A helical minibinder for archaeal S-adenosylmethionine decarboxylase

The starting design was a 64-residue minibinder that laid its first two helices, and the loop between them, across a β-sheet of its target, an archaeal S-adenosylmethionine decarboxylase proenzyme. All structures and binding changes described here were computed predictions, not measurements.

Target sequence: MGIHIIAEFRGVDPSKISRVEVLRPILDSIVAKSGLHVVSSSFHQFQPYGVSAIYLLSESHFSVHTWPEYRYMALDIFTCGDDEPALKAFQLLLEEFKPEAVEKRIIRRDIFVGEN

Starting binder sequence: GSEYAEFFLKLVAEYANIPGMLELAEHMLRRYASREDRREALEFFERNPEIPEEYAEIARRLLQ

Computed backbone of the complex, before any changes:
């Protein structure tokens, strides 16, 4: 059993989410503090700005996509088993980015079946 | 578009057999990929038989 947190942050500081060299250390720290077990991470720098960040976990993922021009970031945290790391990561994201508005959905998922 | 498709395809090529990568790929294609990104991905999957067929199936479904 797993939990999937799908969230949108609006009104975030664009300087924190425009470039990989700024965003990556922030996200690496959050992941480390949350207890997520990372297999690999991949970051892509869009031009002129904007970042896609993917953390592949053993049987799950954490992703962030940013649109600094809209002060907006989209988050996906999917974990298997214990809910606590996903919830902790989400709380740390809120503390770090301090969005003016948040939309959040929490979905319980079967980790063996993808469904859209 | 093509920047995102390149990023996506590198991930799939490297991690296609990691548990959960299929679900992640569907999520990326559905939520963040343009139609052109999806088409580019499908072409890549069809030309690379080492990648599990499920990836091409997802791309086809999302294009239709």
């Amino acid at each position: 059993m797993g939990i999937h947190i799908i969230a949108e942050f609006r009104g975030v500081d664009p300087s924190k989410i425009s470039r990989v060299e700024v965003l990556r250390p922030i996200l690496d720290s959050i992941v480390a503090k949350s207890g997520l077990h990372v297999v690999s991470s991949s970051f892509h720098q869009f031009q002129p700005y904007g970042v896609s960040a993917i953390y592949l976990l053993s049987e799950s993922h954490f992703s962030v996509h940013t649109w600094p021009e809209y002060r907006y970031m989209a988050l996906d945290i999917f974990t298997c088993g214990d809910d606590e790391p996903a919830l902790k990561a989400f709380q740390l994201l809120l503390e770090e980015f301090k969005p003016e508005a948040v939309e959040k959905r929490i979905i319980r998922r079967d980790i063996f079946v993808g469904e859209n | 578009g093509s920047e995102y498709a390149e990023f996506f395809l590198k991930l799939v090529a490297e991690y296609a057999n990691i548990p959960g990568m299929l679900e992640l790929a569907e999520h990326m294609l559905r939520r963040y990929a343009s139609r052109e990104d999806r088409r580019e991905a499908l072409e890549f999957f069809e030309r690379n038989p080492e990648i599990p067929e499920e990836y091409a199936e997802i791309a086809r479904r999302l294009l239709q």

Along binder helix 1, E3 and Y4 lay against target F46, F7 rested among target S42, H44, S52 and I54, and L11 and Y15 continued toward target S40 and L56. From the loop, I18 also reached target L56. On helix 2, L24 and M28 met target I54, E23 touched target F78, and H27, R31 and Y32 all made polar contacts with target D76. This design was the initial reference, and any candidate predicted to bind better than the reference took its place.

The first candidate carried M28Q, at a helix 2 methionine that lay against target I54. Predicted affinity rose, and Q28 was carried forward. The glutamine kept that contact and added hydrogen bonds to target S63 and H65. An amide of similar reach probably suited this partly polar spot better than a thioether.

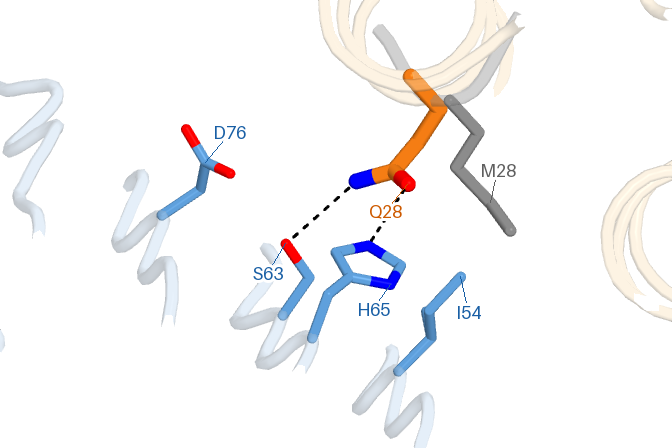
M28Q beside target I54, S63, H65 and D76, with the old side chain in gray, the new one in orange and target residues in blue. In every panel, a dashed line is a polar contact in that particular model; the description keeps to bonds found in a majority of the models.

F7S/Q28M/R38L touched three helices. F7 had covered target S42, F43, H44, S52 and I54, Q28 had bonded to target S63 and H65, and R38 on helix 3 had no lasting contact. The candidate was predicted to bind far more weakly, and it could not be placed on the target with confidence. Losing both the ring and the amide was a plausible cause, though their shares could not be separated.

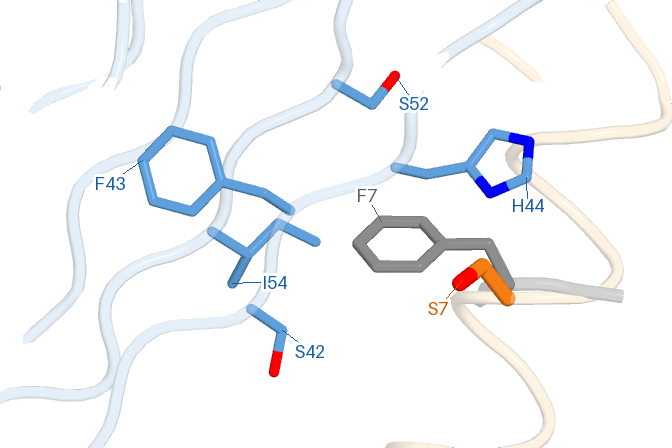
F7S, with the variant superimposed on the earlier design's pose, near target S42, F43, H44, S52 and I54.

In L11Y/Y15H/Q64N, the old leucine had touched only target I54, the old tyrosine had bonded to target S40 and leaned on L56, and the terminal glutamine had no regular partner. The combination was predicted to improve binding and became the reference. Y11 hydrogen-bonded to the backbone of target S40 and L56 while lying against S42, I54 and L56, and H15 preserved the contacts of the tyrosine it replaced. Binder E3 also gained a hydrogen bond to target H44, while I18 reached target V39 and L24 reached target L56. Position 11 changed its contacts most, but this candidate alone could not assign the credit.

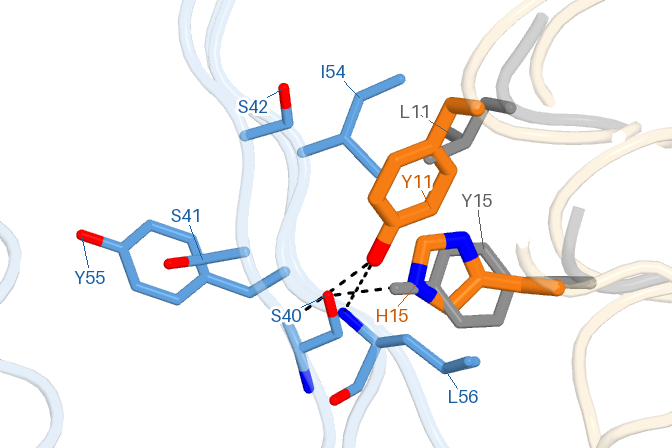
L11Y and Y15H against target S40, S41, S42, I54, Y55 and L56.

F7T/F8V/P19H replaced the broadly engaged F7, its neighbor F8, which only grazed target I54, and the loop proline that rested on target E59. Predicted affinity fell sharply, and no reliable binding arrangement emerged. Two aromatic rings had given way to small β-branched side chains, which suit helices poorly, so both the interface and the fold may have suffered.

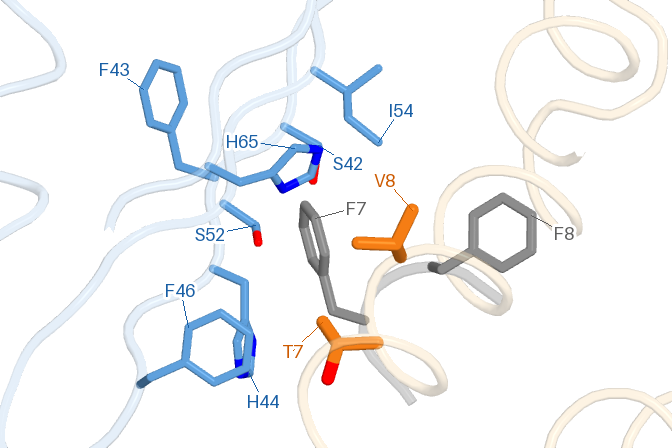
F7T and F8V near target S42, F43, H44, F46, S52, I54 and H65.

F8D changed only the phenylalanine that brushed target I54. It was predicted to destabilize the complex severely, leaving the binder's position uncertain. So slight a contact did not explain the loss. F8 may have supported the binder's own core, or a carboxylate may have been costly in these nonpolar surroundings.

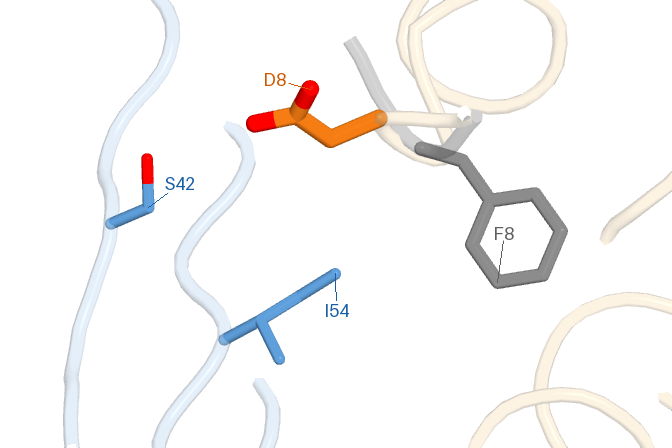
F8D, with the variant overlaid on the earlier design's pose, beside target S42 and I54.

Next came E3K/H15N/Y32W. E3 had bonded to target H44 and touched F46, H15 had engaged target S40 and L56, and Y32 had lain on target H65 while bonding to D76. Together the substitutions were predicted to impair binding greatly. K3 made no persistent contact, N15 scarcely reached its partners, and binder Y11 lost its packing against target L56, although it gained a hydrogen bond to S40. W32 kept the tyrosine's partners and added target A74, so the visible losses pointed toward helix 1 without clearing the tryptophan.

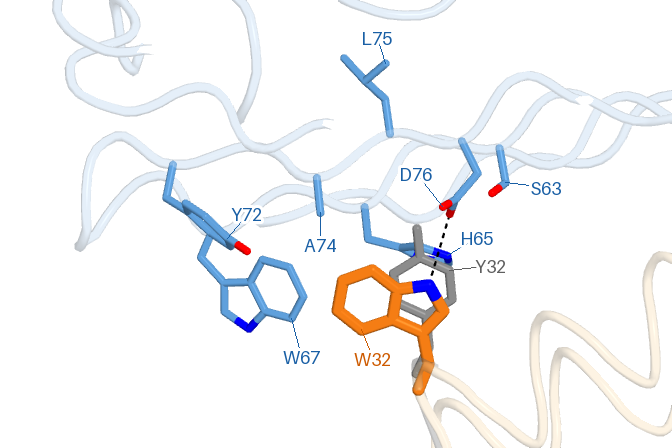
Y32W among target S63, H65, W67, Y72, A74, L75 and D76.

Y4V shortened a helix 1 residue that had spanned target F46 and H65. Predicted affinity fell steeply. The valine reached only F46, and binder L24 also lost touch with target L56. The long aromatic side chain probably helped to seat this end of the helix.

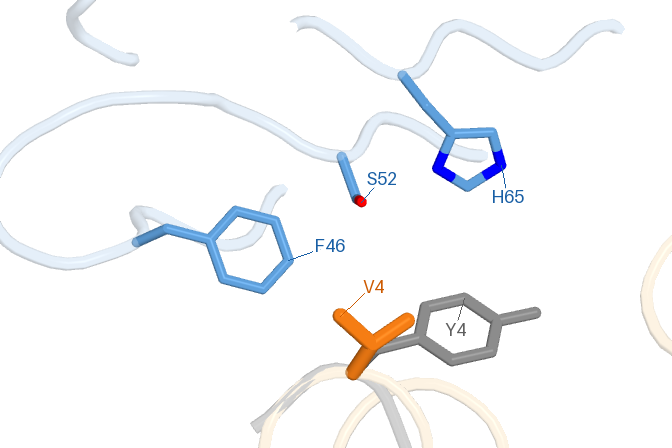
Y4V with target F46, S52 and H65.

Y11L restored the original leucine where tyrosine had bonded to the backbone of target S40 and L56. The revertant was predicted to bind more weakly. L11 touched only target I54, while binder H15 lost packing against target S40 and binder I18 against target V39. This substitution isolated a contribution from Y11, most likely through its broader surface and a hydroxyl able to engage the target's main chain.

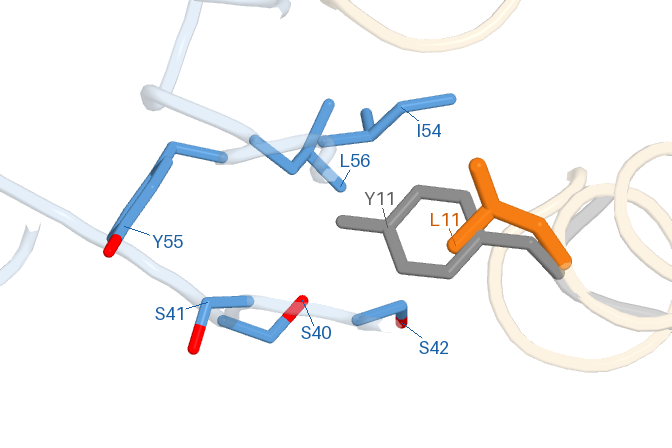
Y11L facing target S40, S41, S42, I54, Y55 and L56.

I18V removed one carbon from the loop residue lying against target V39 and L56. Predicted affinity was essentially unchanged, and the reference kept its isoleucine. The valine held on to L56 alone, which suggested that the V39 contact mattered little.

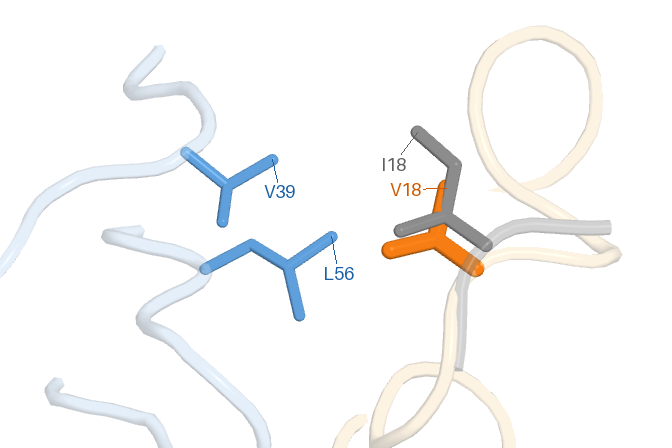
I18V next to target V39 and L56.

E23Y put a ring on helix 2 where glutamate had rested against target F78. This was predicted to impair binding. The tyrosine kept F78 and both touched and hydrogen-bonded to target R109, while binder I18 lost target V39. These contacts did not account for the decline, although a negative charge may simply have been more useful near that arginine.

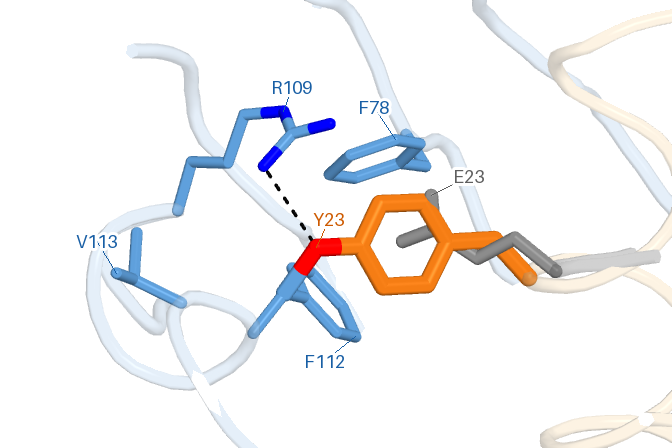
E23Y alongside target F78, R109, F112 and V113.

E3D/Y11L/I18G altered the glutamate bonded to target H44, the tyrosine bonded to the target backbone, and the isoleucine on target V39 and L56. Predicted affinity fell. D3 still touched target H44 and F46 but made no hydrogen bond, L11 reached only target I54, and G18 had no stable contact. Binder H15 also let go of target S40, and binder M21 of target L56, while Y32 picked up target W67. The patch around S40 and L56 seemed to have loosened, but since Y11L was already unfavorable alone, the cost of the other two substitutions remained unclear.

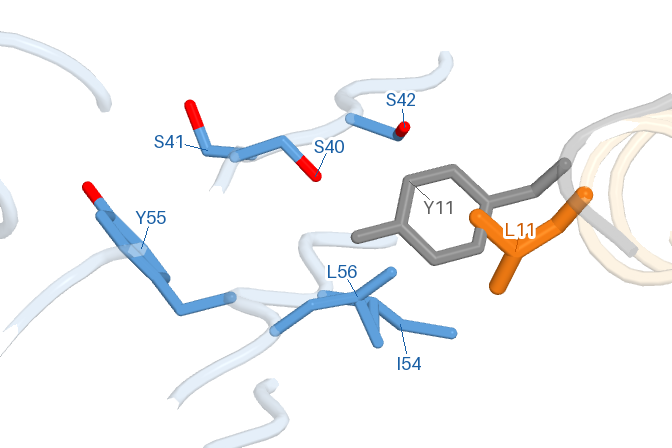
Y11L in the triple substitution, with target S40, S41, S42, I54, Y55 and L56.

M21L exchanged one hydrophobic residue for another early in helix 2, where methionine had touched target L56. The complex was predicted to be strongly destabilized. The leucine only skimmed L56, and binder Y11 lost its packing on that residue and its bonds to the target backbone, forming a different hydrogen bond to target S40 instead. The flexible, unbranched methionine may have filled this space in a way that let Y11 seat properly.

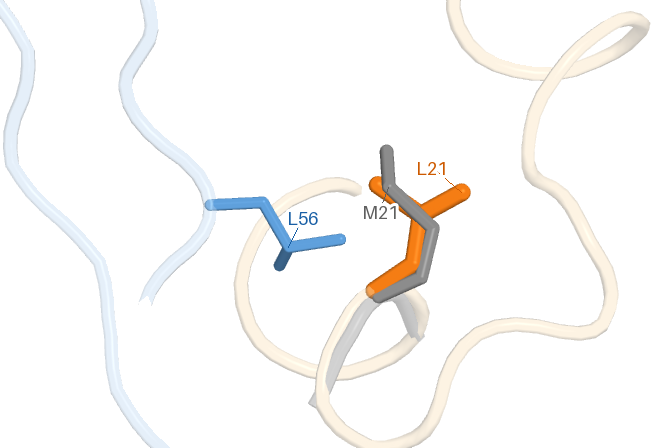
M21L beside target L56.

L24T placed a smaller, polar residue where helix 2 had covered target I54, L56 and H61. This candidate was predicted to bind more weakly. The threonine retained only H61, and packing was also lost between binder Y4 and target H65 and between binder Y11 and target L56. The two aliphatic target residues apparently needed a larger nonpolar partner here.

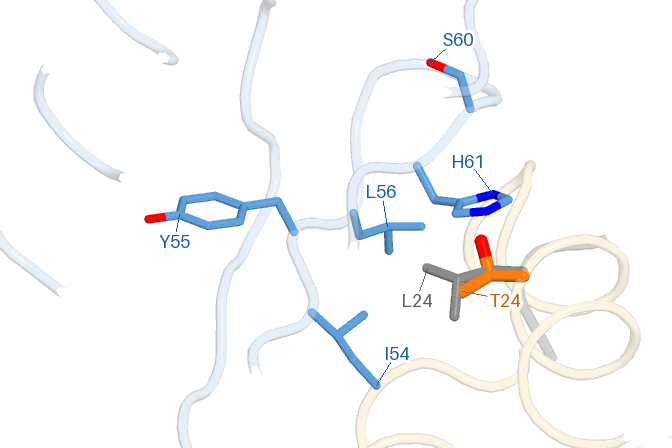
L24T over target I54, Y55, L56, S60 and H61.

H27S removed a helix 2 imidazole that had pressed against target H4, H61 and D76 and hydrogen-bonded to D76. Predicted affinity rose substantially, and the candidate became the reference. The serine kept the hydrogen bond and gave up the packing, so added contacts at this position could not explain the gain. Perhaps the ring had been crowded beside two target histidines, whereas a small hydroxyl satisfied the aspartate without strain.

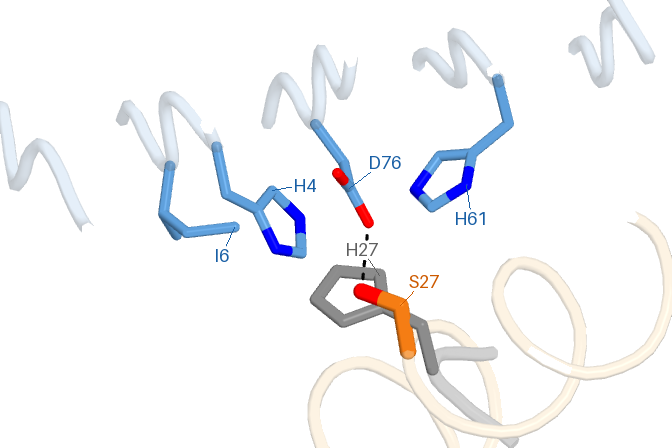
H27S with target H4, I6, H61 and D76.

P19N/G20Y/Y32R changed the loop and the far end of helix 2. P19 had rested on target E59, G20 had lightly brushed target L56 and E59, and Y32 in this reference lay against target H65, A74 and D76 and bonded to the backbone of L75. The set was predicted to impair binding severely, and the binder adopted a different pose. N19 had no consistent partner, Y20 met target I6 and E8, and R32 touched target F46, bonded to the backbone of Y49 and T66 and formed a salt bridge with E69. Replacing proline and glycine could have reshaped the loop, and losing Y32 could have removed an anchor, but neither was tested alone.

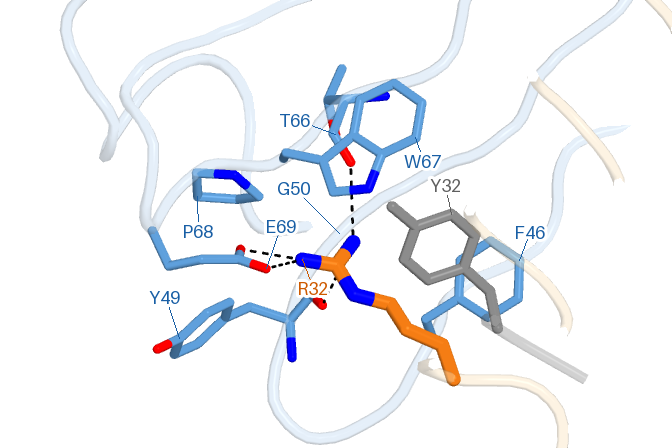
Y32R, with the old binder superimposed on the new pose, near target F46, Y49, T66 and E69.

F7N/F8Y/Y11F altered three helix 1 aromatics: F7 on the patch around target H44 and S52, F8 at the margin of target I54, and Y11 bonded to the target backbone. The candidate was predicted to bind much more weakly. N7 offered only a hydrogen bond to target S42, Y8 settled against target I54, and F11 packed broadly but had no hydroxyl for the backbone. Binder Y4 gained target H44 and S52, while E3 lost target H44 and F46, and E23 lost a salt bridge to target R109. The missing F7 ring and Y11 hydroxyl were both likely contributors.

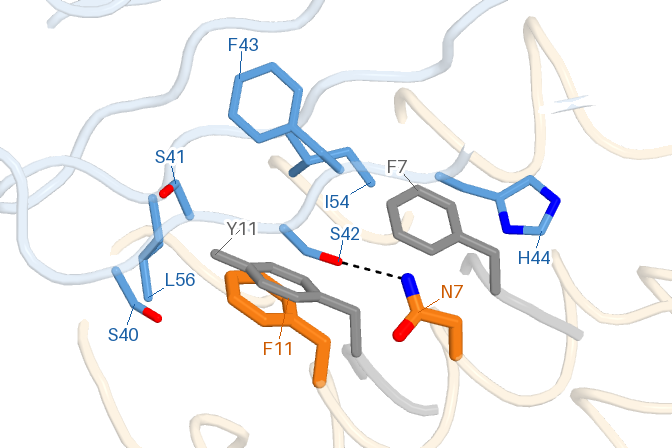
Y11F and F7N across target S40, S41, S42, F43, H44, I54 and L56.

The best design overall was therefore L11Y/Y15H/H27S/M28Q/Q64N. It was predicted to bind far more tightly than the starting design, and its interface was modelled with confidence.

Final binder sequence: GSEYAEFFLKYVAEHANIPGMLELAESQLRRYASREDRREALEFFERNPEIPEEYAEIARRLLN

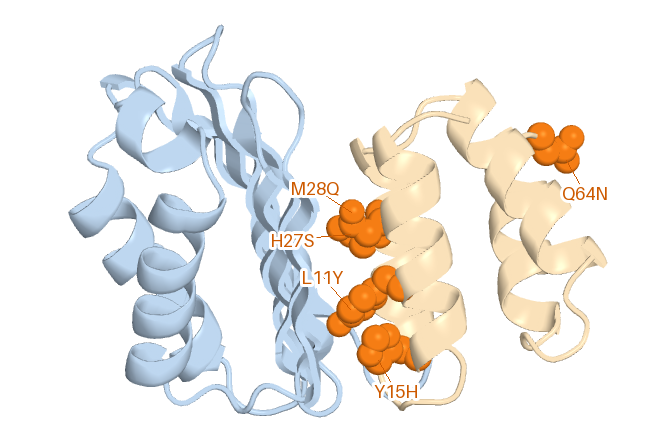
The whole final complex, with the target in pale blue, the binder in pale orange and side chains that differ from the start as orange spheres.

For this target, the predictions favored a binder that covered I54 and L56 with large, mostly nonpolar side chains and met the surrounding polar groups with hydrogen bonds. On binder helix 1, that meant an aromatic at position 4 to span target F46 and H65, and a tyrosine at 11 to reach the backbone of target S40 and L56. Phenylalanine at 7 also appeared important, although it was never changed alone. Binder E3 and H15 supplied flanking hydrogen bonds to target H44 and S40, and loop position 18 accepted either isoleucine or valine.

On helix 2, the predictions preferred methionine at 21 and leucine at 24 over the hydrophobic patch, glutamate at 23 near target R109, a small serine at 27 for target D76, and glutamine at 28 for target S63 and H65, with Y32 retained against target H65 and A74. They disfavored shrinking the helix 1 aromatics at 4, 7 and 11, placing aspartate at 8, branching the side chain at 21, and replacing the loop's proline and glycine together with Y32. Extra contacts were not enough in themselves, since at both 23 and 27 the smaller side chain was predicted to bind better than the ring that packed against more of the target.